An arginine near the middle of an exposed strand is the most distinctive feature of this site: a long, positively charged side chain surrounded by backbone that is free to pair with another strand. It belongs to SecB, the preprotein translocase subunit from Halorhodospira, a bacterial chaperone that helps deliver unfolded proteins for export. The binder is a minibinder of 80 residues, with two helices followed by three strands. Every structure and every binding effect described here is a computational inference, not an observation.

Target sequence: MTADQALERAKAVLNIQDVWMHQSYAWMAKDFDPKFSDVELIGAQHKHVVARATFAEITDGQQHAPYLYRVYIDLGMRLVQVEENTDPANEGGADRPHVLASVEATLVAEYRTAEDPGEDALNAFAARNASYHVWPFWREYVVSQCDRMRLPRVMIPTMHLKHSAQ
Starting binder sequence: MSLEEKVEEIINKILDRWDDADNEEEAEKVVEKRKKRAEELKKKLEELEGVEVDVSLQDGFSEGPPVYPRKAIFVRLKIR

The arginine is R52 of the target. In the starting model, the binder's N12 hydrogen-bonds to it and L15 lies against it. Around it, the binder's F61 and E63 pair through their backbones with target V50 and H48, while I73, V75 and L77 pair with A51, A53, F55 and E57. Beyond the strands, the binder's D20, D22 and E26 face a basic patch formed by the target's K47, R78 and R96.

Trial 1 makes the mutation I79Y, near the end of the binder's last strand. In this model, I79Y is predicted to render the binder no more or less sticky toward the target. I79 only grazes the target's E57 and T59, and Y79 touches E57 just as lightly, while neighbouring K78 loses its contact with E57. The larger aromatic ring probably finds too little target surface here to matter. The starting design remains the running best.

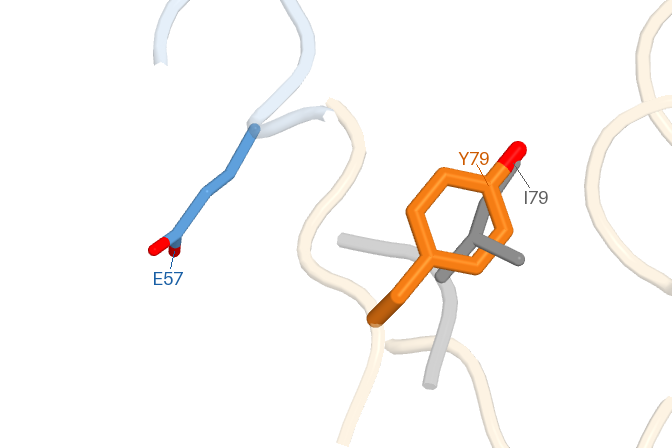
Close-up of I79Y, with the old side chain in gray, the new one in orange and target residue E57 in blue. The close-ups each come from a single predicted structure, whose polar contacts are dashed; a bond that most other predictions lack is treated as absent in the text.

Trial 2 makes the mutation D16Q, in the loop after the first helix. Against the running best, the D16Q variant is predicted to lose on affinity. D16 has only a slight contact with the target's Q23, and Q16 has no lasting one; elsewhere, the binder's P66 gains a contact with R78. Such small changes do not explain the result, although the mutation does remove a negative charge. The running best is unchanged.

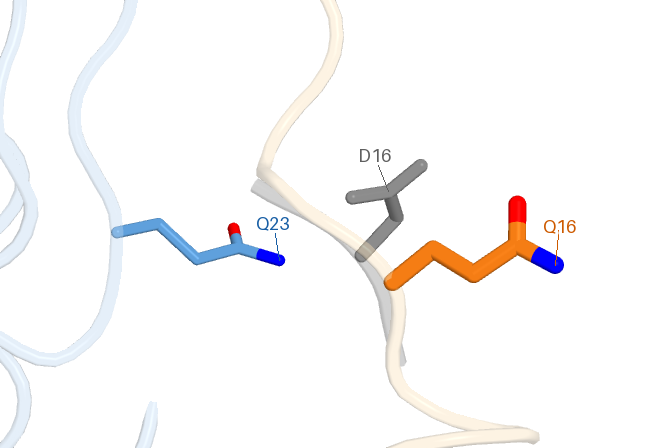
Close-up of D16Q beside target residue Q23.

Trial 3 makes the mutation A72T, at the start of the binder's third strand. Binder with A72T: a stronger predicted hit than the running best. A72 brushes V50, A51 and R52 of the target. T72 rests against V50 and R52, and its side chain hydrogen-bonds to the backbone of V50. The likely reason is that threonine is slightly larger than alanine and adds a polar group where the target's backbone can use one. A72T is kept, and the design carrying it becomes the running best.

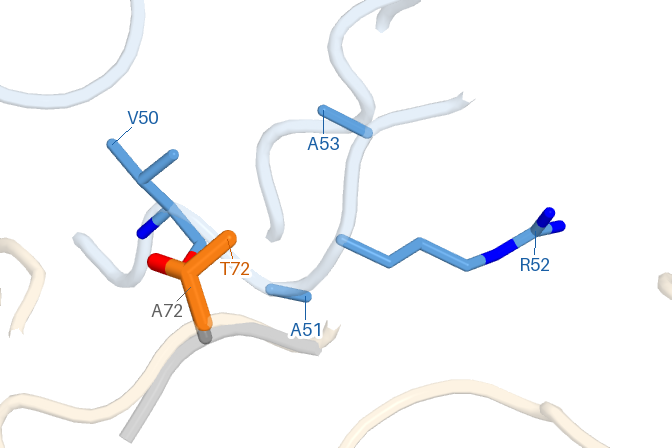
Close-up of A72T with target residues V50, A51, R52 and A53.

Trial 4 makes the mutation D20H, in the loop that faces the basic patch. The D20H variant is thought, on computed grounds, to leave this binder less able to bind the target. D20 forms salt bridges with the target's K47 and R78, though it also sits near the like-charged E104. H20 still lies against K47 and R78 but forms neither salt bridge. New hydrogen bonds from the backbone of W18 to K47 and from the side chain of R34 to the backbone of A51 do not appear to compensate. Losing a negative charge between two basic residues is the probable cause. The mutation is dropped.

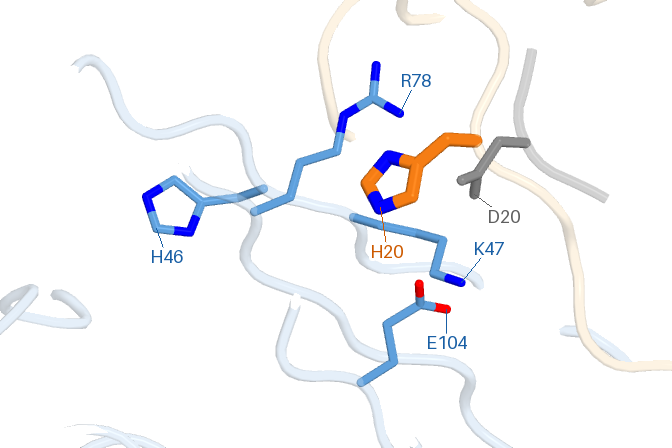
Close-up of D20H with target residues H46, K47, R78 and E104.

Trial 5 makes the mutation P65D, in the loop between the binder's second and third strands. P65D is predicted to render the binder no more or less sticky toward the target. P65 rests against the target's Q45; D65 does the same and adds a backbone-to-backbone hydrogen bond with H46. That extra bond seems to bring no net gain, and the contacts do not show what offsets it. The running best stands.

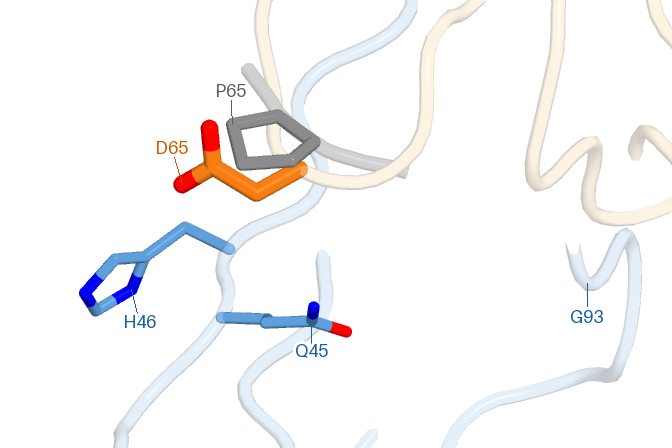
Close-up of P65D with target residues Q45, H46 and G93.

Trial 6 makes the mutation E63D, on the binder's second strand. Against the running best, the E63D variant is predicted to tie on affinity. Both residues pair through the backbone with the target's H48. Nearby, Q58 gains a hydrogen bond to N123, while S56 loses one to E119 and the backbone of D59 loses one to N123. The tie is plausible because aspartate keeps the charge of glutamate and is only slightly shorter. The running best does not change.

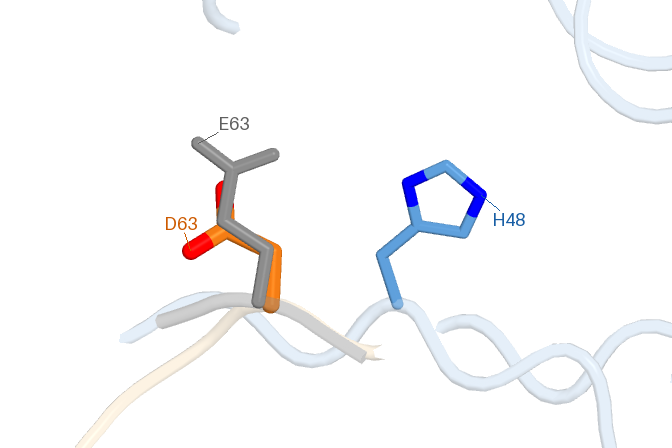
Close-up of E63D beside target residue H48.

Trial 7 makes the mutation D22K, in the same acidic loop as D20. Binder with D22K: a weaker predicted hit than the running best. D22 forms a salt bridge with the target's R78 and lies against P97, whereas K22 merely grazes D95. The binder's D20 also loses its salt bridge with K47, and the backbone of W18 loses a hydrogen bond to D74. R76 gains a salt bridge with E119, apparently too little to make up for this. Placing a positive charge beside the target's arginines is the likely fault. The mutation is not kept.

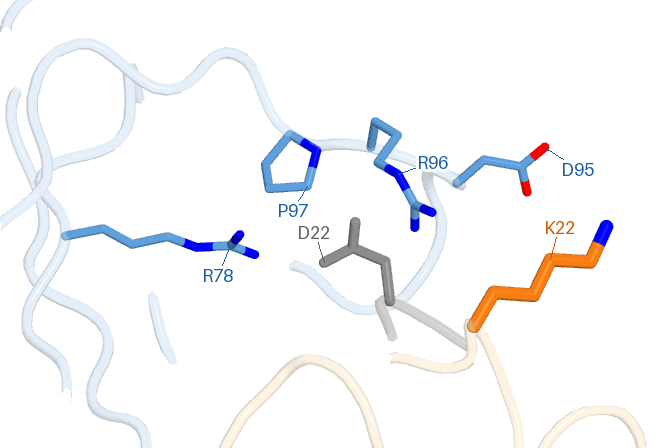
Close-up of D22K with target residues R78, D95, R96 and P97.

Trial 8 makes the mutation E4Q, early in the first helix. The E4Q variant is thought, from the computation, to leave this binder just as able to bind the target. E4 has no lasting contact, while Q4 rests against the target's I58. Elsewhere, D22 gains contact with R96 and R70 with V49, but Y68 loses its contacts with K47 and V49. One small contact at the edge, set among mixed changes, probably counts for little. The running best is retained.

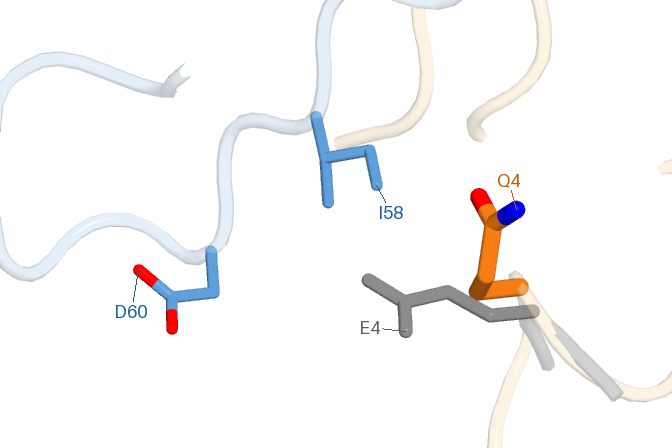
Close-up of E4Q with target residues I58 and D60.

Trial 9 makes the mutation L15Q, on the first helix where it meets R52. L15Q is predicted to render the binder far less sticky toward the target. L15 lies against R52; Q15 does too, and also hydrogen-bonds to it. The listed contacts therefore improve while the prediction falls sharply, so they do not explain the loss. One possible reason is that a polar side chain gives up nonpolar burial that the hydrogen bond cannot repay. The running best keeps its leucine.

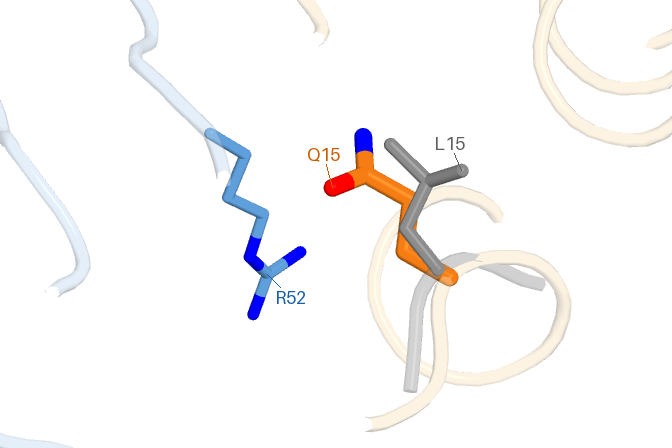
Close-up of L15Q beside target residue R52.

Trial 10 makes the mutation V75N, in the middle of the binder's third strand. Against the running best, the V75N variant is predicted to lose on affinity. The backbone pairing with the target's A53 and F55 survives, as does the contact with T54, to which N75 adds a hydrogen bond. I79 also gains backbone pairing with T59. As the contacts only increase, the cause must lie elsewhere, perhaps in the exchange of a nonpolar side chain for a polar one. Valine stays in the running best.

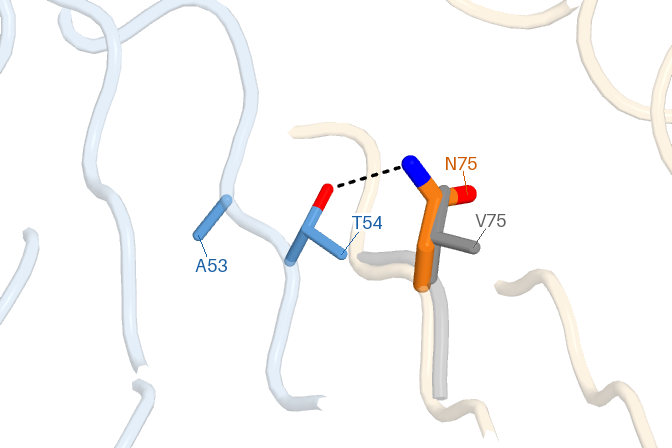
Close-up of V75N with target residues A53 and T54.

Trial 11 makes the mutation R34V, on the second helix. Binder with R34V: a weaker predicted hit than the running best. R34 reaches the target's A51 only lightly, and the shorter V34 does not reach it at all. D16 gains a hydrogen bond to H22 and a salt bridge with R52, but R17 loses its salt bridge with E104, and W18 loses its contact with V49 and a backbone hydrogen bond to D74. The lost length and polarity may contribute, though the mixed changes leave this uncertain. The mutation is set aside.

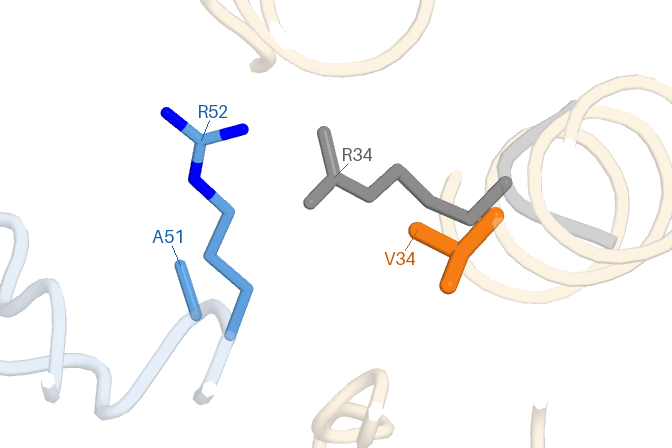
Close-up of R34V with target residues A51 and R52.

Trial 12 makes the mutation P66W, in the loop leading to the binder's third strand. The P66W variant is thought, by prediction, to leave this binder better able to bind the target. P66 touches only the target's R78, whereas W66 lies against H46, K47, G76, M77, R78 and E104. D16 also gains contacts with H22, Q23 and R52, while R17 loses its salt bridge with E104 and W18 its contacts with V49 and A51. The broad aromatic side chain probably helps by covering much more target surface. P66W joins A72T in the new running best.

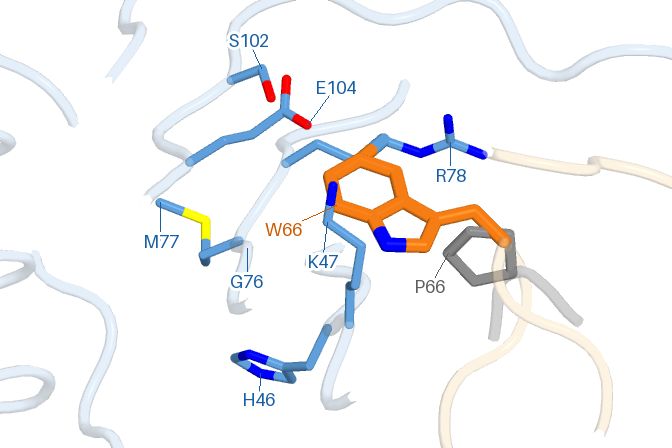
Close-up of P66W with target residues H46, K47, G76, M77, R78, S102 and E104.

Trial 13 makes the mutation P65N, next to the new tryptophan. P65N is predicted to render the binder less sticky toward the target. N65 keeps the contact with the target's Q45 and adds two hydrogen bonds to H46, one between backbones and one from its side chain to the backbone. E4 gains contact with I58 and R17 a salt bridge with E104, but D16 exchanges its contacts with H22 and R52 for a hydrogen bond to Q23. Those losses may explain the drop. P65D, tried before W66 was present, gains a similar backbone bond and merely ties. Proline remains.

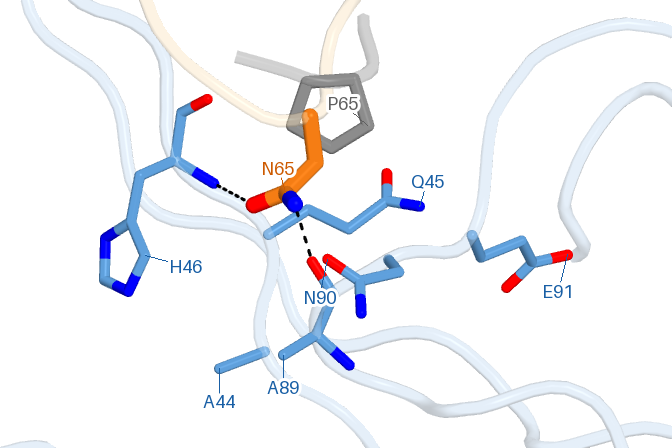
Close-up of P65N with target residues A44, Q45, H46, A89, N90 and E91.

Trial 14 makes the mutation R17Y, in the loop after the first helix. Against the running best, the R17Y variant is predicted to tie on affinity. Both R17 and Y17 only graze the target's D74. E8 gains a hydrogen bond to Y72, and I79 gains backbone pairing with T59, without a visible benefit. A side chain with so little contact probably has little to lose on replacement. The running best continues with arginine.

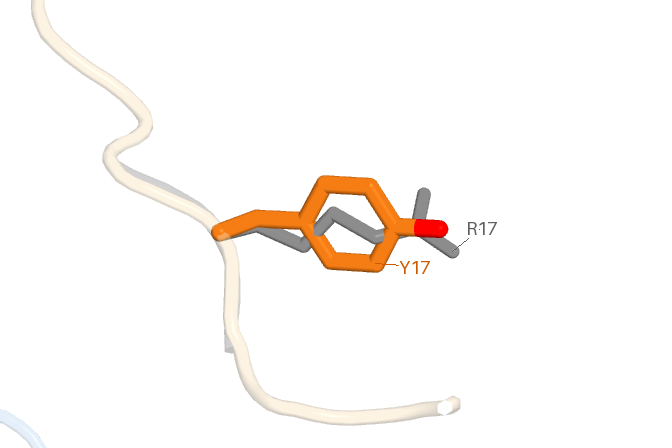
Close-up of R17Y, where no target residue is close enough to be drawn.

Trial 15 makes the mutation W66G, at the position changed in trial 12. Binder with W66G: a weaker predicted hit than the running best. W66 covers six target residues, and G66 has no lasting contact with any. D16 also loses H22, Q23 and R52, while E8 gains a hydrogen bond to Y72, R17 a salt bridge with E104 and W18 a contact with A51. The missing aromatic surface is the likeliest reason, in keeping with the gain predicted when tryptophan replaced proline. Tryptophan stays.

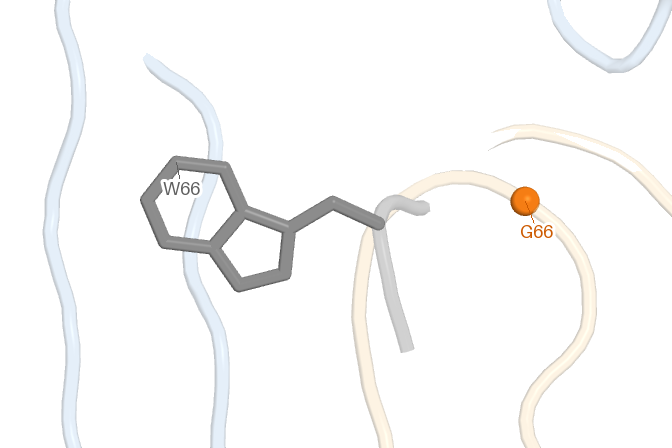
Close-up of W66G, with the old binder laid onto the new pose and no target residue close enough to be drawn.

Trial 16 makes the mutation L77V, on the binder's third strand. The L77V variant is thought, from the model, to leave this binder just as able to bind the target. L77 lies against T54 and A56 and pairs through its backbone with F55 and E57; V77 keeps the pairing but loses the side-chain contacts. Small gains appear at E8, W66 and T72. Valine is smaller but still nonpolar, which may be enough here. The running best is unaltered.

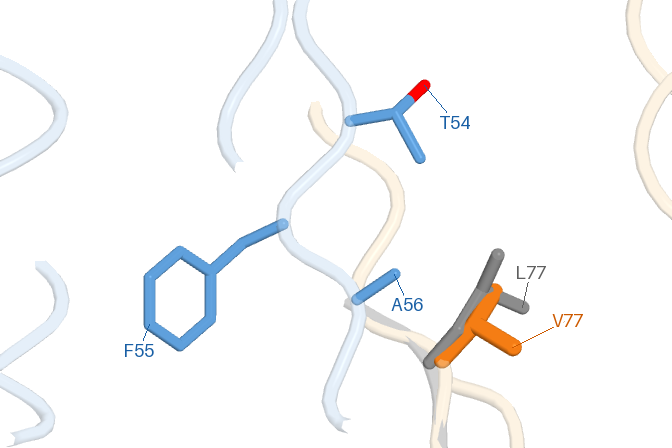
Close-up of L77V with target residues T54, F55 and A56.

Trial 17 makes the mutation G64S, just after the binder's second strand. G64S is predicted to render the binder less sticky toward the target. G64 grazes H46, and S64 hydrogen-bonds through its side chain to the backbone of H46. In exchange, F61 and E63 lose their backbone pairing with V50 and H48, and S62 loses its contact with V49. The added side chain may be too bulky for the neighbouring strand to keep its place. Glycine is kept.

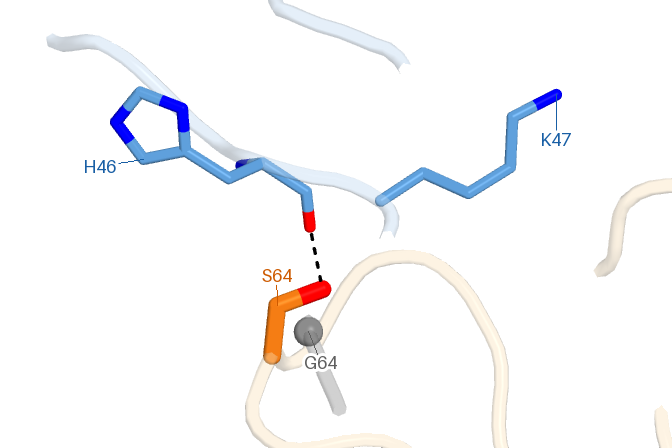
Close-up of G64S with target residues H46 and K47.

Trial 18 makes the mutation V67Y, in the loop beside W66. Against the running best, the V67Y variant is predicted to lose on affinity. V67 lies against K47 and V49, but Y67 keeps only K47. D16 loses its contacts with H22, Q23 and R52, whereas E4, E8 and R17 each gain one. The larger, more polar tyrosine probably suits the spot beside V49 less well than valine. The mutation is rejected.

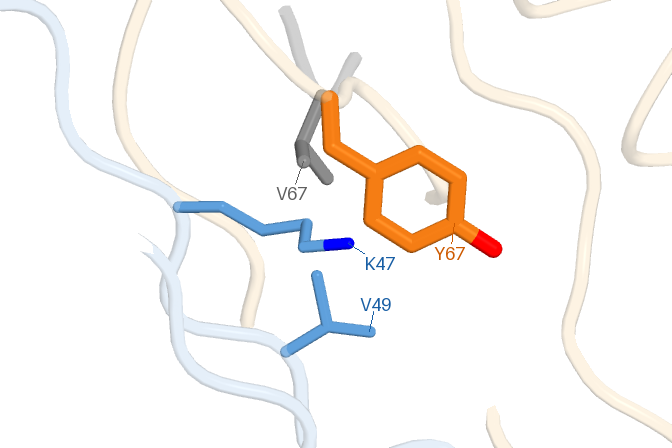
Close-up of V67Y with target residues K47 and V49.

The overall best is therefore the starting design with A72T + P66W, and it is predicted to bind far better than the start.

Final binder sequence: MSLEEKVEEIINKILDRWDDADNEEEAEKVVEKRKKRAEELKKKLEELEGVEVDVSLQDGFSEGPWVYPRKTIFVRLKIR

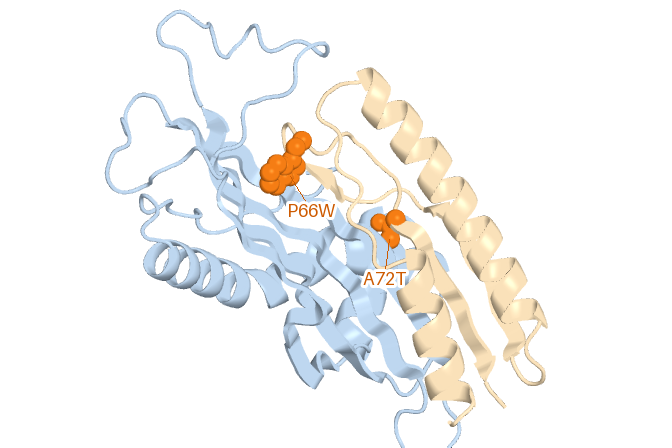
The whole final complex, with the target in pale blue, the binder in pale orange and the side chains that differ from the start, T72 and W66, as orange spheres.

Taken together, the predictions favor a binder that pairs its strands with the target's exposed strand from H48 to E57 and anchors itself at both ends of that pairing. At position 66 they favor a broad aromatic side chain over proline or glycine, since tryptophan spreads across H46, K47 and the G76 to R78 stretch. At position 72 they favor a small side chain with a hydroxyl group, which can reach the backbone of V50. Facing K47, R78 and R96, they favor acids: neither histidine at 20 nor lysine at 22 holds up. E26 and E8, which form salt bridges with R96 and R70, fit the same pattern but are untested.

Nonpolar side chains are favored at 15, 67 and 75, most strongly at 15, where glutamine is costly even though it bonds to R52. Position 64 favors glycine, and position 65 gains nothing from either polar replacement. D16 and R34 are also better left alone, though their contacts explain this only in part. Positions 4, 17, 63, 77 and 79 tolerate the single changes tried. The main things to avoid are positive charge beside the target's arginines, extra bulk where the strands pair, and the assumption that one more hydrogen bond must help: L15Q, V75N, P65N and G64S all gain one and are all predicted to bind less well.